# Design review: a minibinder against Ruminococcus rrp5

The starting design is a 63-residue minibinder that lays two helices and the loop between them against a largely helical site on rRNA biogenesis protein rrp5 from Ruminococcus.

Target sequence, possibly a single domain of the protein: MSQIKLLLDIISDVRSLGDSLQAYADALTTSDKIGDLNDYEEIYTPPEMQPEPVQAEPPITRADVRAKLAELTRLGFSDAVKELLQKHGAERFSAVADTELPALMKEAETIGT

Starting design: SEEAKQELIDIVKSYPDPAVRVILTEDILAILKIEGIDDPDLVRELERIKREAVEEVRRELNN

Structure prediction before any mutation:
């Protein structure tokens, strides 16, 4: 993988993370303005058109796993993240094959628990 | 690669909420670490942007 391609992938992930963070911040501001839980609790109705899902969960994306490992690194678990990458034969996250991402995510979810 | 570095900086600066900019710069620094990208100039710029955003958060809390 060329360094330019890697940087472009990181840029795409960063845009997605920033948009998610901004949406979360906006939701907090909106919740402050419309924070009457009693009225919402009475009129809360689950979506009636939500069918029972017979489909599997959405597949894990490379962006999801990168964000999880970055989170763990920010929380101080960078040594555990490095060891996990090395277990999958990688010196860096971009070297992990797509087929190994579900297992990597499962293992990452156990770090810090 | 200077163009990609500037793009990351521009993305962070595009968010008007300084709390978002603080968190996003921390995420970027962690991503650089897990990808093994050793660029001290980029790290220095991101730390500066984070520091400036922290000052903006403090200013908002004092209002």
């Amino acid at each position: 993988m060329s360094q330019i391609k890697l940087l472009l992938d990181i840029i795409s992930d960063v845009r997605s993370l920033g948009d998610s963070l901004q949406a979360y911040a906006d939701a907090l501001t909106t919740s402050d303005k419309i924070g009457d839980l009693n009225d919402y609790e009475e009129i809360y109705t689950p979506p009636e058109m939500q069918p029972e899902p017979v489909q599997a969960e959405p597949p894990i994306t490379r962006a999801d796993v990168r964000a999880k490992l970055a989170e763990l690194t920010r929380l101080g678990f960078s040594d555990a993240v490095k060891e996990l990458l090395q277990k999958h034969g990688a010196e860096r996250f971009s070297a992990v094959a797509d087929t190994e991402l579900p297992a990597l995510m499962k293992e990452a979810e156990t770090i810090g628990t | 690669s200077e163009e990609a570095k500037q793009e990351l900086i521009d993305i962070v600066k595009s968010y008007p909420d300084p709390a978002v900019r603080v968190i996003l710069t921390e995420d970027i620094l962690a991503i650089l670490k897990i990808e093994g990208i050793d660029d001290p100039d980029l790290v220095r710029e991101l730390e500066r942007i984070k520091r400036e955003a922290v000052e903006e958060v403090r200013r908002e809390l004092n209002n």

In the binder's first helix, A4, E7, L8 and I11 follow a stripe made of target L7, I11, V14 and R15. Binder Y15, in the loop, hydrogen-bonds to target R15 and D19. The second helix runs from target L21, past target R74 and A70, to target F93 and S94.

All structures and binding effects here are predictions, and none of these binders has been made or assayed. Each mutant is compared with the parent sequence, meaning the best design up to that point.

## 1. E35→V

E35→V is predicted to bind far worse than the starting design. At the end of the second helix, the glutamate rests against target L6, F93 and S94, forms a salt bridge with R66, and hydrogen-bonds to both the backbone and side chain of S94. Valine's short hydrocarbon side chain can make none of those polar links, which may be why the mutant cannot be placed reliably on the target.

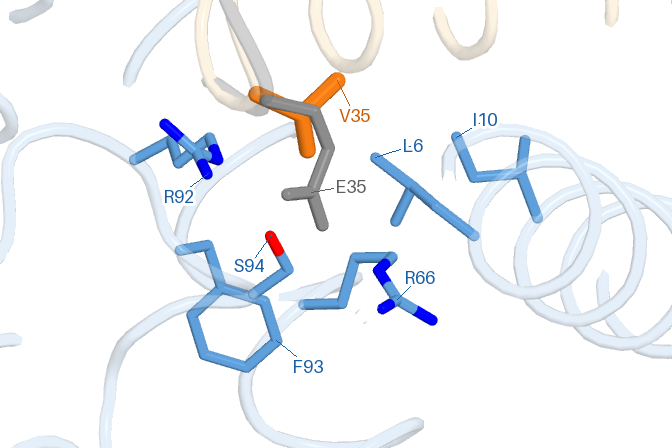
E35→V, laid onto the parent's pose near target L6, R66, F93 and S94, with the old side chain in gray, the new one in orange and target residues in blue. The close-ups each come from a single predicted structure, whose polar contacts are dashed; only those that persist from model to model count as bonds in the text.

## 2. A30→T

A30→T is expected to hurt badly. The alanine, in the second helix, sits against target A70 and T73, and with threonine there the binder's position becomes uncertain. A branched side chain may be too bulky where the helices meet, though there are no dependable new contacts to confirm this.

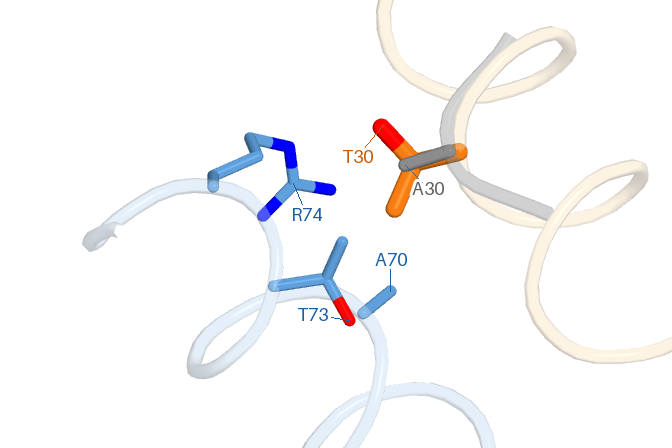
A30→T beside target A70, T73 and R74.

## 3. D17→N

D17→N is predicted to bind about as well as the parent sequence, and it is not kept. This loop residue only grazes target Q22 and A25, whether charged or neutral. Binder V20 loses touch with target Q22, and binder L24 with target V14, at no evident cost. The charge here appears to matter little.

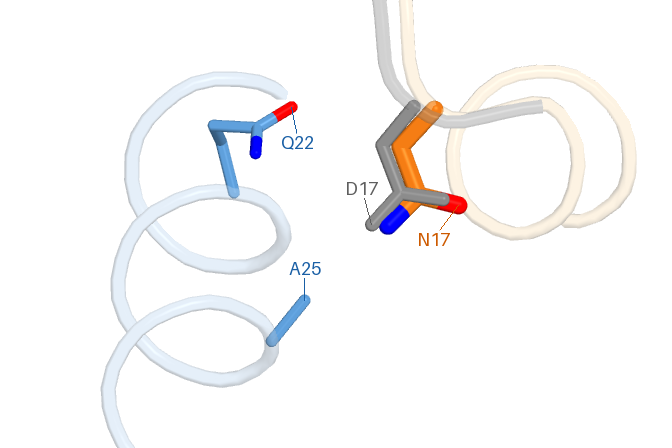
D17→N with target Q22 and A25.

## 4. D27→M

D27→M is predicted to bind far better. The aspartate, midway along the second helix, forms a salt bridge with target R74, whereas methionine nestles among target L17, A70, E71 and R74. Binder E26 takes over the bridge to R74, while binder K33 loses contact with target T73.

The likely gain is that a flexible, nonpolar side chain fills space between target helices while the arginine still has an acidic partner. This mutant becomes the parent sequence.

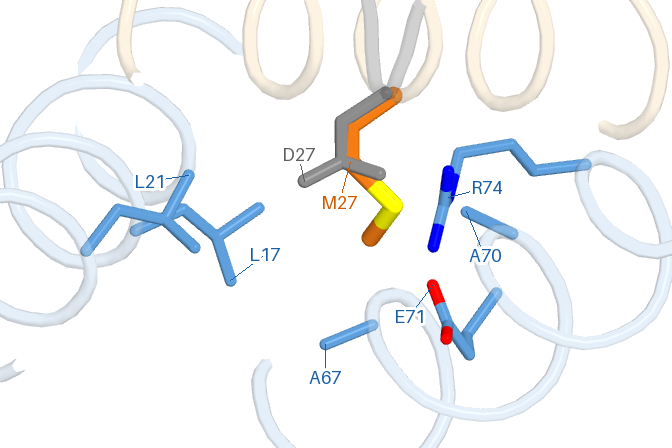
D27→M among target L17, A70, E71 and R74.

## 5. E26→D

Shortening the neighboring acid with E26→D is expected to hurt. Aspartate still touches target R74 but no longer forms the salt bridge, and a new contact between binder M27 and target A67 does not compensate. The charge is the same, so glutamate's extra methylene probably supplies the necessary reach.

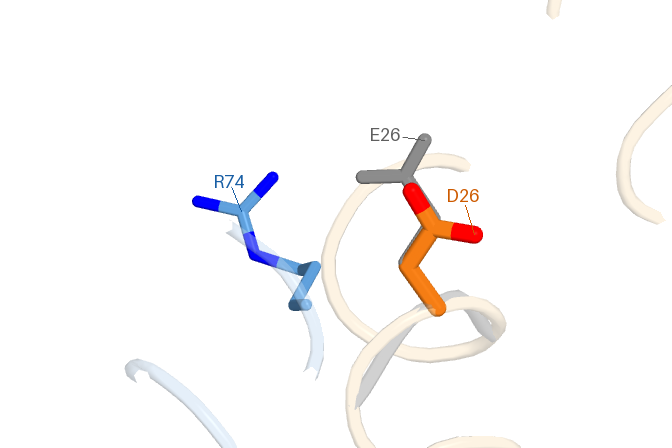
E26→D next to target R74.

## 6. E35→W

The E35→W mutant is predicted to bind far worse. It has no trustworthy placement on the target, so its contacts cannot be read. Tryptophan offers plenty of surface but no carboxylate for target R66 and S94, which suggests that bulk cannot replace the glutamate's polar links.

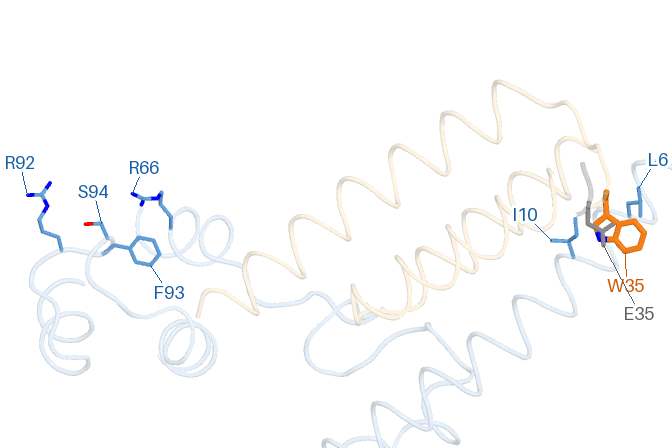
E35→W near target L6, R66, F93 and S94.

## 7. L24→Y

L24→Y is expected to hurt a great deal. In the second helix, the leucine covers target V14, L17, G18 and L21. Tyrosine adds hydrogen bonds to the backbone of target V14 and G18 but gives up L17. Binder Y15 also loses its bonds to the backbone of target R15 and D19, and binder L8 leaves target V14.

New contacts elsewhere, such as binder S1 with target I4, do not offset this. The hollow over the target glycine seems to fit leucine, while the larger ring disturbs its neighbors.

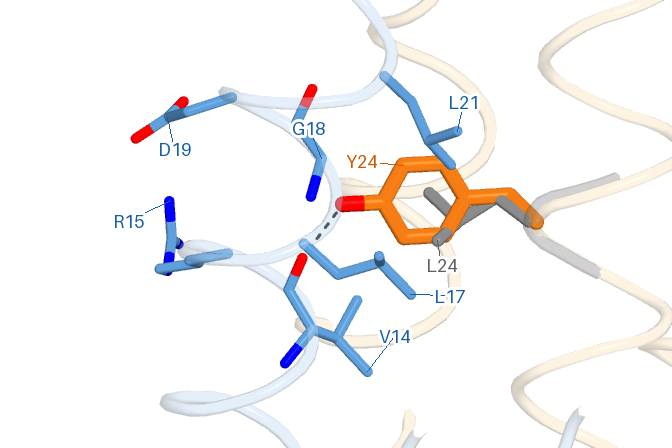
L24→Y against target V14, L17, G18 and L21.

## 8. L8→W

With L8→W, the design is predicted to bind much worse. The leucine in the binder's first helix meets target I11 and V14. Tryptophan keeps target I11 and picks up L7 and I10, but loses V14. The patch is nonpolar, so the trouble is more plausibly the size and shape of the rigid ring.

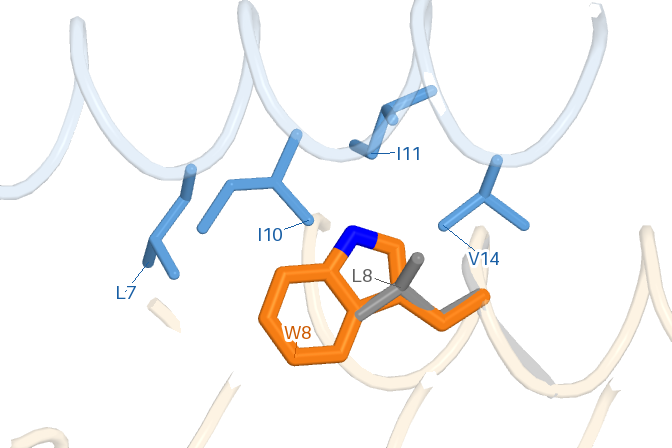
Binder L8→W with target L7, I10, I11 and V14.

## 9. E26→Y

E26→Y is predicted to bind far worse. Tyrosine lies against target R74 without a salt bridge, binder M27 loses R74 too, and binder L24 loses target V14. Some contacts appear, including binder K33 with target T73. The wider disturbance may explain why this change costs more than aspartate does.

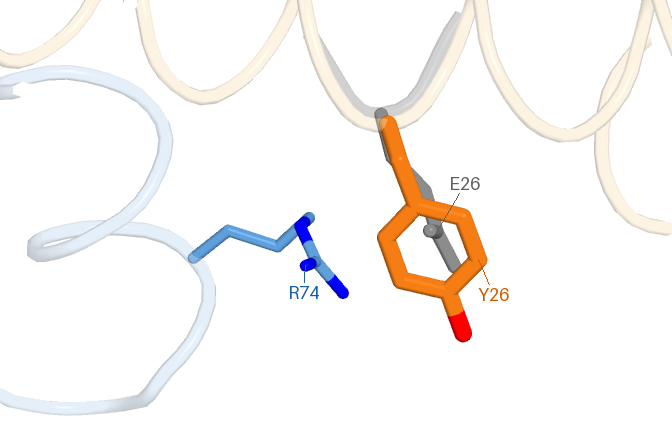
E26→Y alongside target R74.

## 10. A30→N

A30→N is expected to hurt severely. Asparagine retains the alanine's contacts with target A70 and T73 and extends to R74. Meanwhile, binder E26 loses its salt bridge, and binder M27 comes away from target A70 and R74. The larger side chain appears to intrude on an arrangement worth more than the contact it adds.

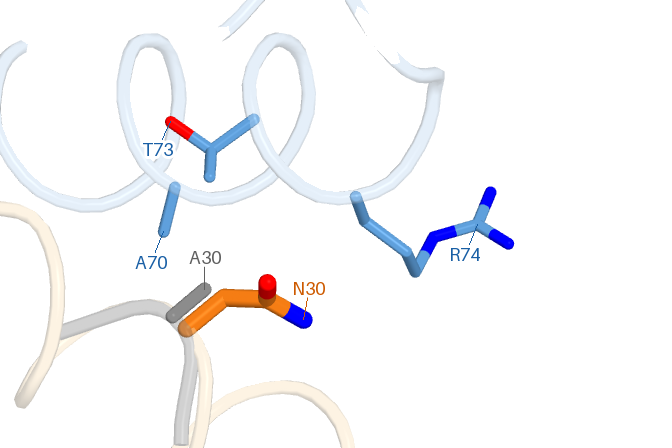
A30→N facing target A70, T73 and R74.

## 11. E7→F

E7→F is predicted to bind worse. In the first helix, the glutamate touches target I11 and forms a salt bridge with target R15, while phenylalanine keeps only the former contact. Either the missing charge or an awkward aromatic ring could be responsible, and this mutant alone cannot separate them.

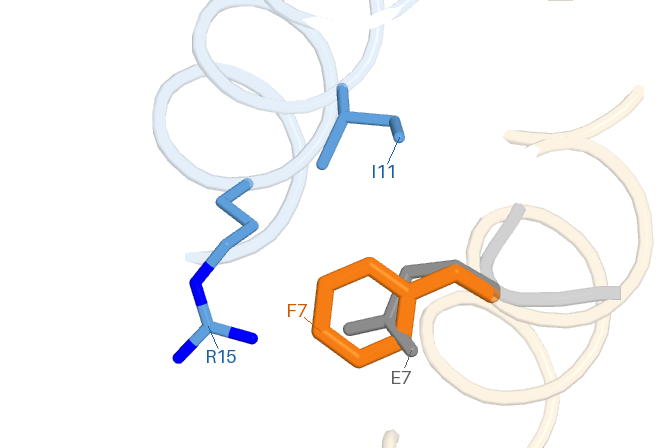
E7→F near target I11 and R15.

## 12. E35→L

E35→L is expected to hurt greatly. As with valine and tryptophan, no reliable bound arrangement emerges. Leucine is close to glutamate in size and might seem suited to target L6 and F93, so the result points to the lost bonds with target R66 and S94 as the probable cause.

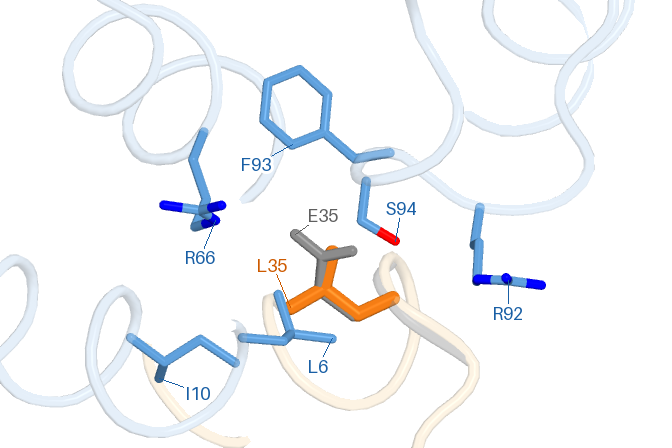
E35→L, overlaid on the parent's pose, with target L6, R66, F93 and S94.

## 13. I28→T

I28→T is predicted to bind better. Both side chains touch target V14 from the second helix, so the local contact does not explain the gain. The differences lie in the first helix, where binder K5 now meets target L7, binder L8 meets target I10, and binder I11 meets target I11.

The smaller residue may let that helix settle closer to the target. T28 joins M27 in the parent sequence.

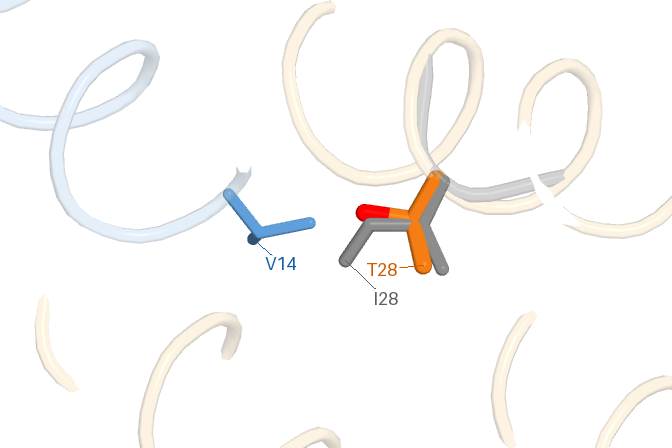
I28→T beside target V14.

## 14. E35→V

On the updated parent sequence, E35→V is again predicted to bind far worse. The glutamate's links to target R66 and S94 are unavailable to valine, and where the mutant sits is once more unclear. M27 and T28 apparently do not make up for losing them.

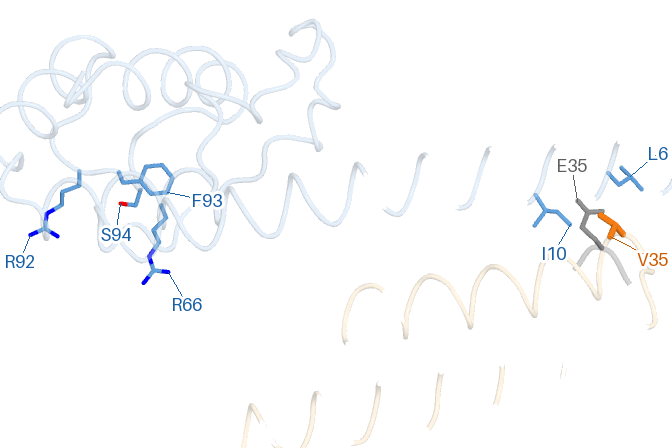
E35→V shown with target L6, R66, F93 and S94.

## 15. A4→L

A4→L is expected to help. Near the start of the first helix, alanine reaches only target L7, whereas leucine spreads across target I4, L7, L8 and I11. No other contacts shift, so the benefit probably comes from covering nonpolar surface that the methyl group leaves open. L4 is carried forward with M27 and T28.

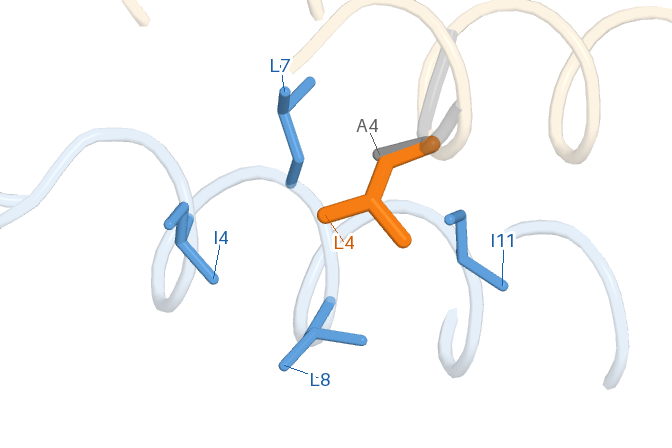
Binder A4→L among target I4, L7, L8 and I11.

## 16. E26→M

The E26→M mutant is predicted to bind worse. Methionine stays in contact with target R74 but cannot pair with its charge. Taken with aspartate and tyrosine, this suggests that the position needs both glutamate's length and its carboxylate.

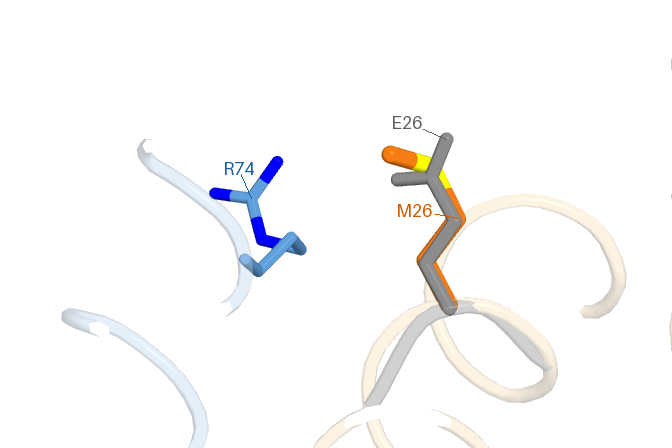
E26→M with target R74.

## 17. I31→M

I31→M is expected to make little difference. This second-helix position keeps its contact with target R66 and exchanges target I10 for D13. The trade looks even, implying some tolerance for a nonpolar side chain of similar size, and the parent sequence retains isoleucine.

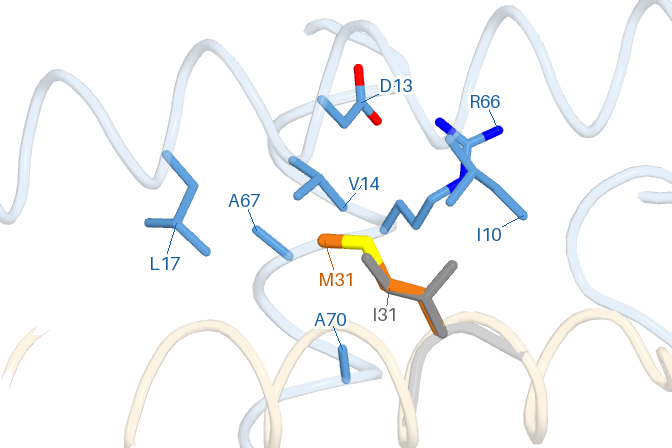
I31→M near target I10, D13 and R66.

## 18. E7→L

E7→L is predicted to leave binding about the same, and it is not adopted. Like phenylalanine, leucine keeps the contact with target I11 and loses the salt bridge to target R15. That bridge therefore seems dispensable, and phenylalanine's penalty may owe more to its ring, although the two mutants have different parents.

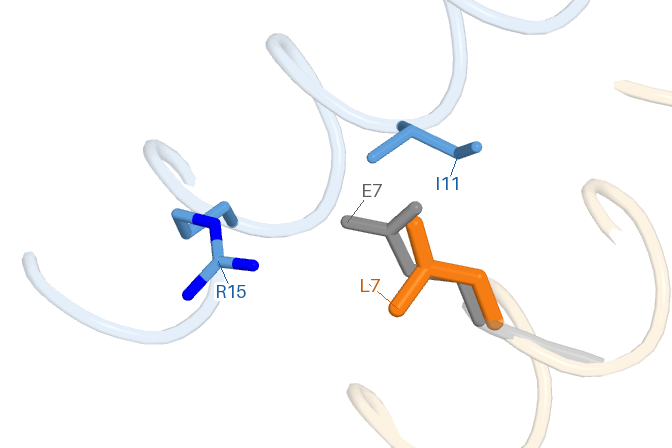
Binder E7→L beside target I11 and R15.

## 19. A30→Q

A30→Q is predicted to bind much worse. Glutamine adds target R74 to the alanine's contacts with A70 and T73, while R74 loses both its salt bridge with binder E26 and its contact with binder M27. The resemblance to asparagine supports the idea that there is little spare room here.

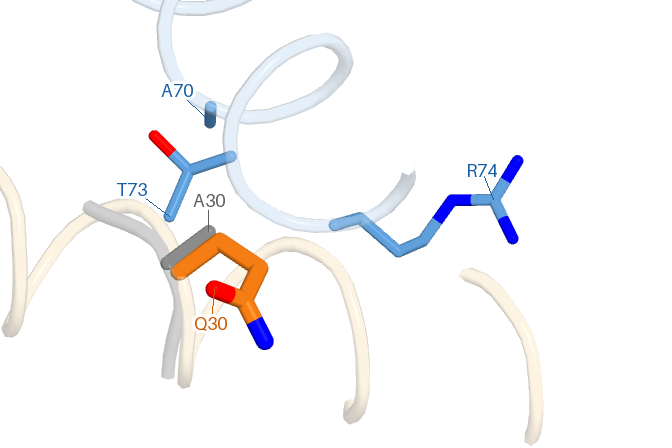
A30→Q against target A70, T73 and R74.

## The final design

The best design overall is A4→L + D27→M + I28→T. It is predicted to bind far better than the starting design, and its interface is modelled with confidence.

Final sequence: SEELKQELIDIVKSYPDPAVRVILTEMTLAILKIEGIDDPDLVRELERIKREAVEEVRRELNN

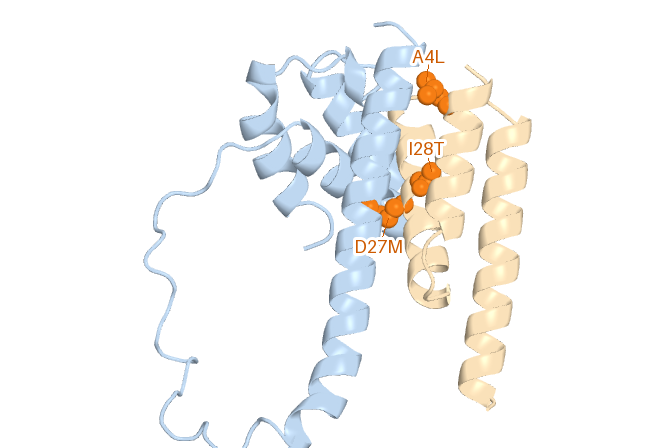
The whole final complex, with the target in pale blue, the binder in pale orange and the side chains that differ from the start as orange spheres.

## What this target wants from a binder

The predictions favor flexible or aliphatic side chains where the target has uncovered nonpolar surface. Methionine at binder position 27 gives the largest gain, reaching between target L17 and A70. Leucine at binder position 4 adds coverage around target I4 and L8. Threonine is preferred to isoleucine at binder position 28, perhaps because it lets the first helix sit closer.

They also favor keeping two binder glutamates. E35 ties the end of the second helix to target R66 and S94, and every nonpolar replacement tried is expected to hurt badly. E26 pairs with target R74 once M27 is present, and neither a shorter acid nor the uncharged residues tried can stand in for it.

The main thing to avoid is extra bulk where the fit is already close. Binder position 30 does best as alanine, and positions 8 and 24 favor leucine over the aromatic residues tried. There is more freedom at binder positions 7, 17 and 31, where leucine, asparagine and methionine respectively leave predicted binding about level, though phenylalanine at position 7 is expected to hurt.